The target was a bacterial phosphonate metabolism protein of the transferase hexapeptide repeat family.

Target sequence: MPKVNLGPEPLVEANVLLRNAVLGAYTHIQAHSVLHEVVLGDYSYCAGYNQIDYAAIGKFCSIASFVRINPGNHPTYTRVAQHHFTYRSSDYGMGEDDKAFFDWRRSRPVTIGNDVWIGHNASILPGVIVGNGAVIGTGAVVTRDVAPYSIVAGVPAGKIGMRFPEGLIERIEASRWWDWDYDTLKERLPDFRDLDTFIYKYL

Starting nanobody (VHH), numbered sequentially rather than by an antibody scheme: QLQLVESGGGLVQAGGSLRLSCTASGSSRRMGWFRQGPGKEREFVASISVSFGITYYVDSVKGRFTISRDNAKNTLYLQMNSLKSEDTAVYYCAAETPENPDEYDHWGKGTRVTVSS

Predicted starting complex, target first:
Amino acid sequence: MPKVNLGPEPLVEANVLLRNAVLGAYTHIQAHSVLHEVVLGDYSYCAGYNQIDYAAIGKFCSIASFVRINPGNHPTYTRVAQHHFTYRSSDYGMGEDDKAFFDWRRSRPVTIGNDVWIGHNASILPGVIVGNGAVIGTGAVVTRDVAPYSIVAGVPAGKIGMRFPEGLIERIEASRWWDWDYDTLKERLPDFRDLDTFIYKYL
Amino acid sequence: QLQLVESGGGLVQAGGSLRLSCTASGSSRRMGWFRQGPGKEREFVASISVSFGITYYVDSVKGRFTISRDNAKNTLYLQMNSLKSEDTAVYYCAAETPENPDEYDHWGKGTRVTVSS
């Protein structure tokens, strides 16, 4: 991956489609990604070929390539026809689009905390809440909420481990290191590179 | 079951501010505000995840409205600033419970907000 210079303004590569997206400082959206009604927190990045709809994503998230977040639900249990002609009706010349249906989709965003790693080719289903520090494995299909600092994998995704013991998790959460400003992060960078050093100095 | 009681509605001039409250009697997974304007369908406004406080807003209210929650009081708030006539509506508090995470299945009775020009 070539070197980039990240700063207070988001870095958006070629062939990215942003529709009502709010991107934080030091963010990077790589090529061919689509972000629709998304808030992306400071320092978060996504690699190429992502499609993200109706999502709030925290700070310092690492989103790999080919990730699908909040794929559109269909009215499978509530309409005889689950086909979009009933809610994208104007595309078929049959009337106005169903605004209430899209409002329903919008009301169930995917919400993702801080320092979350989402592996290549993962899918996160509508309405899922992903806690701080979680890891979502490559190719996982996440159908349920993900607890903080847990590691999930598979189809459907299940918990396979934790990053840290519960006591350490509480101390990391209390530190709120993701809220530290740029100069503090820069000063403390060497301490982030070794877990024991970070624990000793800040936790 | 889970009871939701809204308060804080009233008459306010355009450009003004108002804060809505919603007291909940039990636990929830996500809480949200919806509104229904005169002659319109109910529409989503904002949500907050209970455990982590992650918020989400529709575009029409971003930067003007702030959703928040006081865990100790089990109370949801909506701070509405820079109000416009189009914000006139009955505002409803809604909740998803852990038992039924696929929908907002608990609703308050609503509180009326009127924005005069």

Every structure and every change in binding described here was predicted by computation, not measured.

The first step made the substitution I54M in the binder, where isoleucine had rested against target T111 and I112. Predicted affinity fell, and the starting design remained the running best. The variant could not be placed reliably on the target, so it is only an inference that flexible methionine suited this strand less well than branched isoleucine.

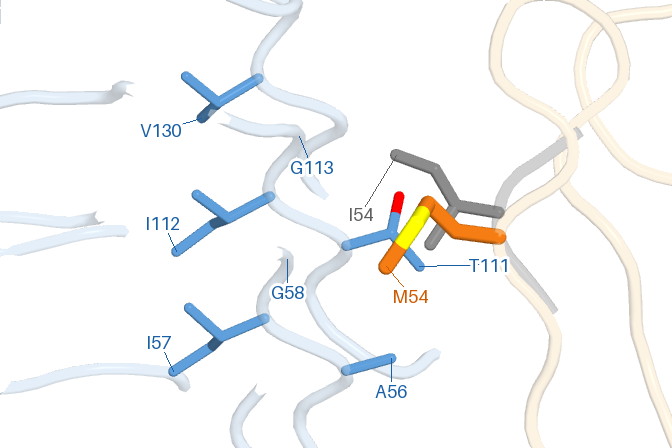
Binder I54M, with the old side chain in gray, the new one in orange, and target residues including T111 and I112 in blue. Throughout, dashed lines are the polar contacts of just the one model drawn; the description keeps to bonds found in a majority of the models.

S47F replaced a binder serine that only grazed target P109. Computed binding went down sharply, and no dependable binding geometry emerged. A phenyl ring probably needed more room than was available beside the proline.

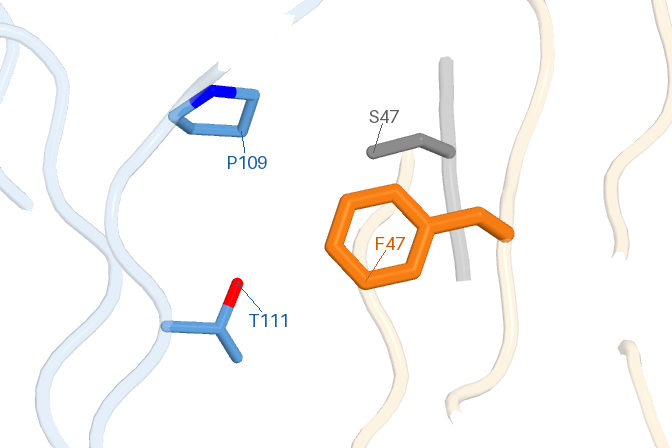
Binder S47F with target P109 and T111.

P101V changed a binder proline lying just within reach of target R108. The variant ranked lower. Its position on the target was uncertain, and the loss of so faint a contact explained little; valine may have removed the loop's stiffness without adding a useful interaction.

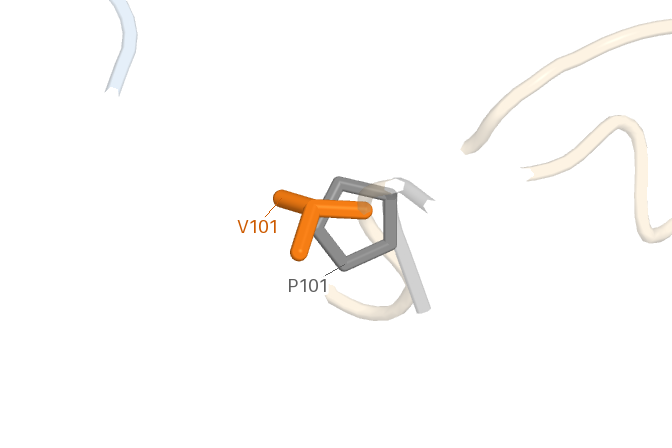
Binder P101V, with no target residue near enough to be drawn.

I54R returned to the binder isoleucine that lay against target T111 and I112. It came out far behind in the prediction, with no convincing fit to the target. Together with I54M, this suggested a site that preferred a compact hydrophobic side chain, with burial of a charge perhaps adding to the cost of extra length.

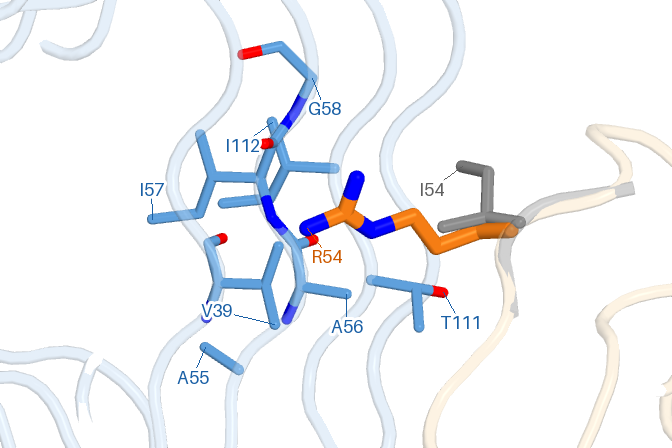
Binder I54R, laid onto the earlier design's pose, with target residues including A55, A56, T111 and I112.

R30H+D102W altered two charged binder residues. R30 had hydrogen-bonded to the backbone of target P109 and G127 and lain against G127 and I129, while D102 had held target R108 through a salt bridge and a backbone hydrogen bond. The pair was predicted to weaken binding greatly. No trustworthy complex resulted, and although either substitution could have broken polar contacts, their effects could not be separated.

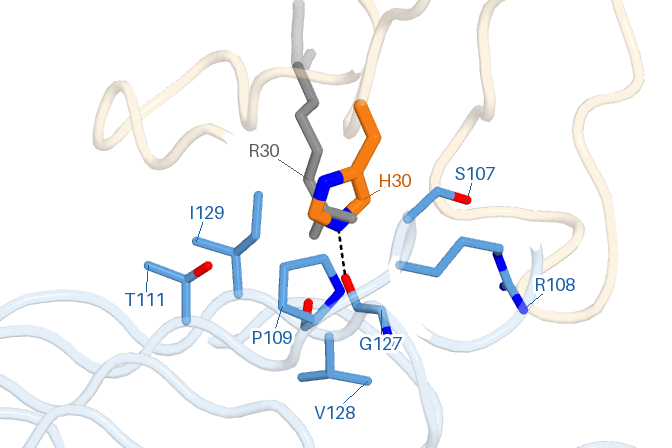
Binder R30H with target residues including P109, G127 and I129.

S49V+P101Y changed the binder serine that touched target I129 and the proline that brushed target R108. Predicted affinity rose, and this variant became the running best. V49 stayed against I129, while Y101 reached target R144 and D145. The binder also shifted: its F52 gained target T111 and G113, its R30 traded packing against target G127 and I129 for R108, and its F34 left target S107. The reach of tyrosine, which valine at 101 had lacked, was a plausible cause, but this step alone could not assign the credit.

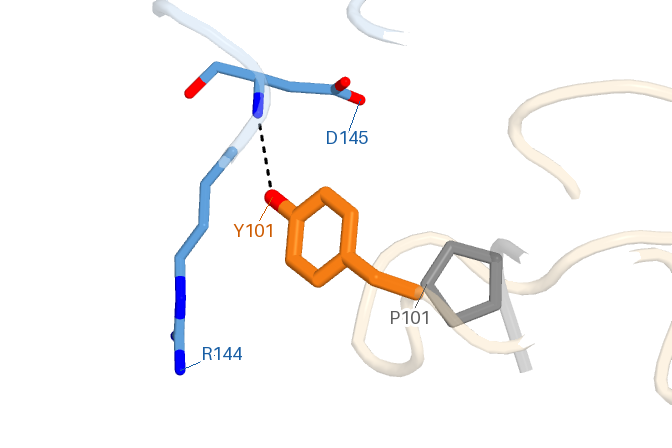
Binder P101Y with target R144 and D145.

R30Q replaced a binder arginine that now hydrogen-bonded to the backbone of target G127 and lay against the similarly charged target R108. Computed binding went down steeply. Q30 bonded to the backbone of target S107 instead, and binder Y104 lost its packing against R108. Arginine's reach to G127 apparently mattered more than any relief from charge repulsion.

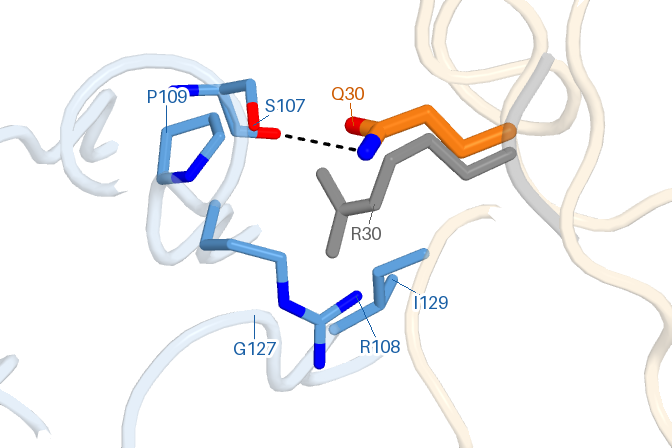
Binder R30Q with target residues including S107, R108 and G127.

T55A trimmed a binder threonine that had no consistent contact with the target. It came out ahead in the prediction and was carried forward. A55 made no lasting contact either, but its neighbor Y56 gained packing against target A56. The effect was presumably indirect, perhaps a small adjustment in how the tyrosine sat.

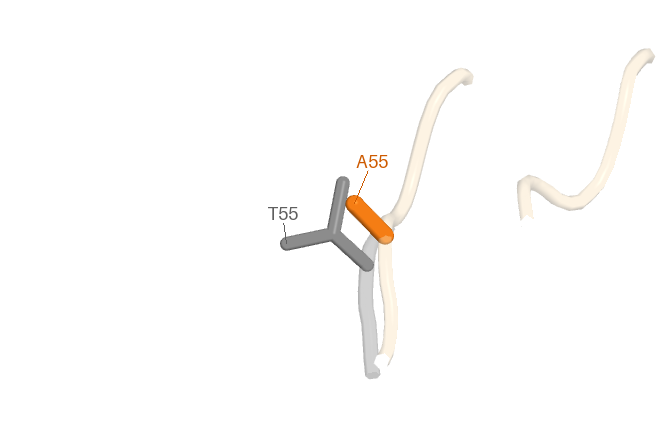
Binder T55A, with no target residue close enough to appear.

F52Y+E96T involved separate parts of the interface. Binder F52 had covered target T111, G113, I129, V130 and G131, and binder E96 had formed a salt bridge with target R108. The variant ranked far lower and found no well-defined position on the target. An added hydroxyl in a largely nonpolar patch, the loss of the salt bridge, or both could have been responsible.

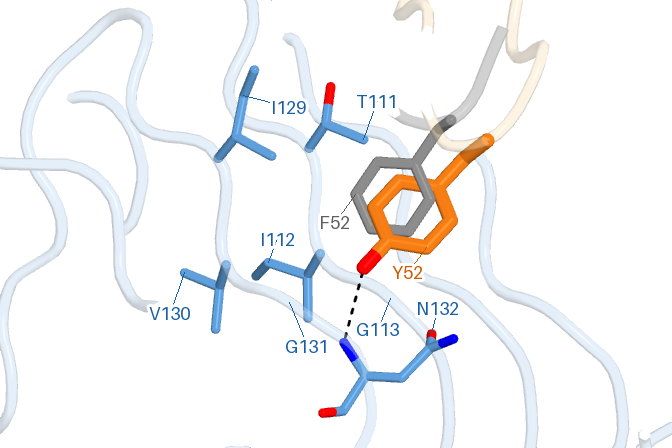
Binder F52Y with target residues including T111, G113, I129 and G131.

F52L changed only the binder phenylalanine that spanned that patch. It was predicted to weaken binding and was not kept. L52 retained target T111 and G113 but lost I129, V130 and G131. Binder I54 gained contact with T111, while binder S47 lost a hydrogen bond to the backbone of target S107. In this background, leucine seemed to cover too little of the surface.

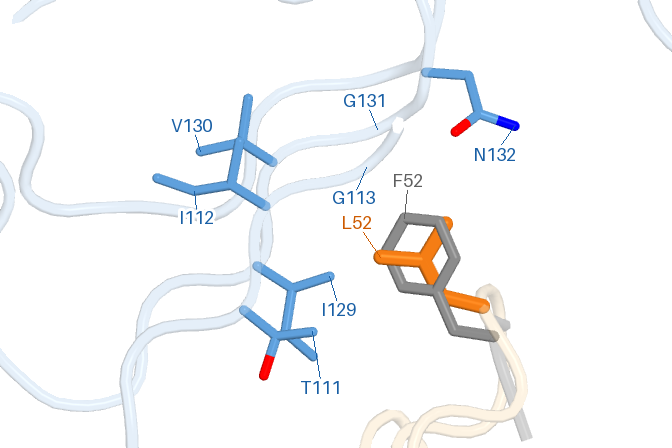
Binder F52L with target residues including T111, G113, I129 and V130.

E96T+Y104I replaced the binder glutamate paired with target R108, along with a tyrosine that lay against target W104, S107 and R108 and hydrogen-bonded to the S107 backbone. Predicted affinity fell a long way, and the modelled complex was too uncertain to yield contacts. Both substitutions removed partners of R108, which may have loosened the hold on that loop and the adjoining helix, but neither could be blamed individually.

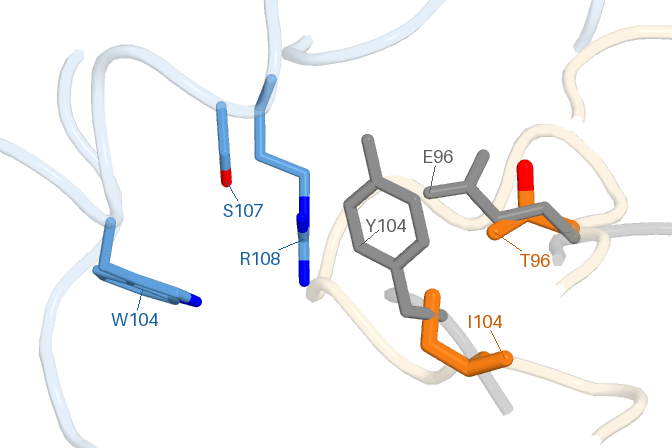
Binder E96T+Y104I with target W104, S107 and R108.

V49S restored the binder's starting serine where valine had touched target T111 and I129. Computed binding went up, giving a new running best. S49 kept only I129. Binder R30 moved its packing from target R108 back to G127 and I129, and binder F34 regained target S107, although binder F44 lost target D103 and binder S47 lost its bond to S107. The smaller residue probably let the binder settle more favorably, which implied that P101Y had supplied the earlier joint gain.

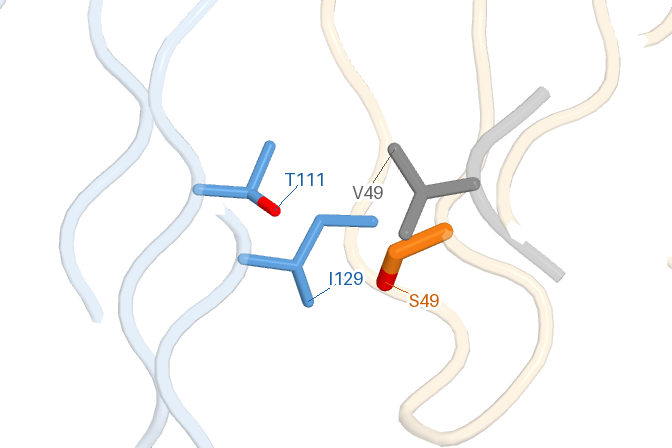
Binder V49S with target T111 and I129.

R30I exchanged the binder arginine that once more bonded to the backbone of target P109 and G127 and rested on G127 and I129. The variant came out far behind in the prediction and could not be positioned with confidence. Isoleucine's side chain offered no hydrogen bond donor. Given the results with histidine and glutamine, this position appeared to need both the length and the donors of arginine.

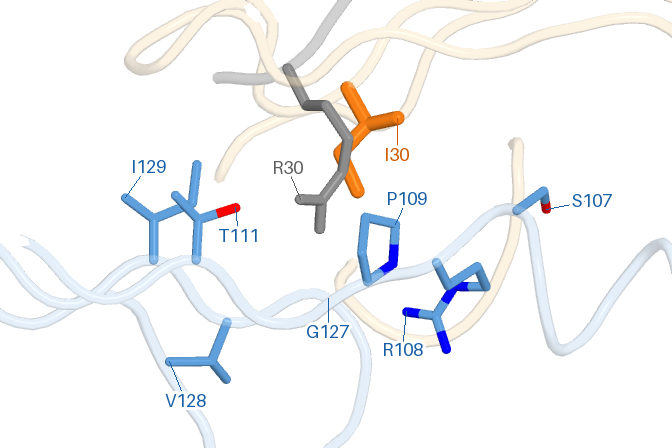
Binder R30I with target residues including P109, G127 and I129.

F52L+D102W combined substitutions previously seen in other settings. Binder F52 had been touching target I129, V130, G131 and P148, and binder D102 had made a backbone hydrogen bond to target R108. The pair was predicted to strengthen binding, and both entered the running best. L52 now contacted target T111, I112, G113, I129 and G131. W102 kept the bond to R108, lay against target Y77 and W104, and added a backbone hydrogen bond to W104.

The new aromatic packing may have helped, but D102W was never tested alone. Leucine also sat differently than it had alongside binder V49 and D102, so the gain could only be assigned to the pair.

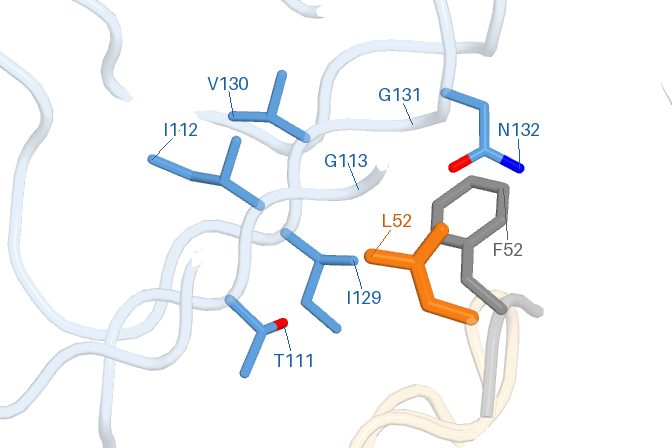
Binder F52L with target residues including T111, I112, G113, I129 and G131.

Y104L replaced the binder tyrosine that hydrogen-bonded to the backbone of target S107 and pressed against S107 and R108. The variant ranked far lower, leaving the running best unchanged. L104 only skimmed those residues, while binder R30 lost its packing against R108 and binder L52 lost target I112. Leucine probably could replace neither the broad ring nor the hydrogen bond.

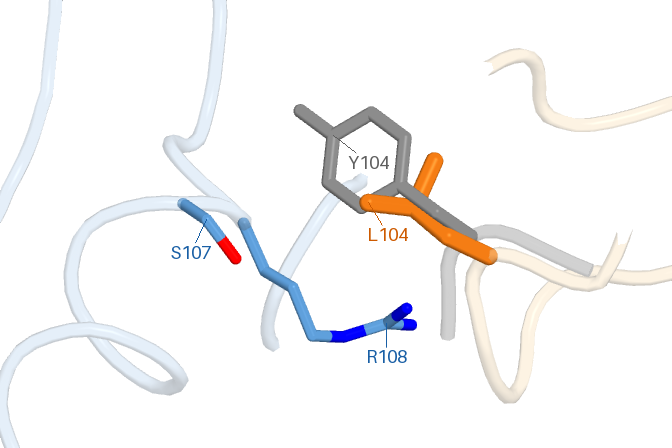
Binder Y104L with target S107 and R108.

The best design overall carried F52L+T55A+P101Y+D102W. It ranked far higher than the start, and its interface was predicted with confidence.

Final sequence: QLQLVESGGGLVQAGGSLRLSCTASGSSRRMGWFRQGPGKEREFVASISVSLGIAYYVDSVKGRFTISRDNAKNTLYLQMNSLKSEDTAVYYCAAETPENYWEYDHWGKGTRVTVSS

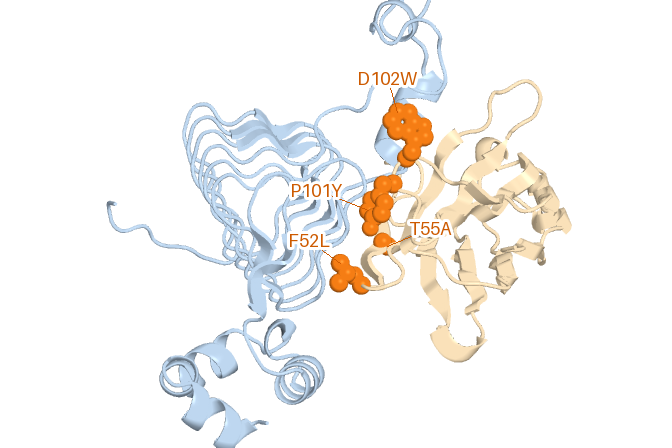
The whole final complex, with the target in pale blue, the binder in pale orange, and the side chains that differ from the start as orange spheres.

Against this target, the predictions favored a binder that hydrogen-bonded to exposed backbone and packed closely around those bonds. The clearest preferences were arginine at binder position 30, reaching target P109 and G127, and tyrosine at 104, holding target S107. Large aromatic residues were favored in the neighboring binder positions, with Y101 against target R144 and D145, and W102, in company with L52, against target Y77 and W104. The target surface around T111 and I129 suited hydrophobic residues at binder 52 and 54, with a small serine at 49 and alanine at 55. Binder R29 and E96 supplied salt bridges to target D145 and R108, respectively, and binder F34, F44 and Y56 added packing, although none of these was varied alone.

The predictions disfavored shortening binder R30, putting an aliphatic residue in place of Y104, adding a bulky ring at 47, and placing long or charged side chains at 54. Leucine at 52 was favored only alongside S49 and W102, so the preferred side chain there depended on the rest of the binder.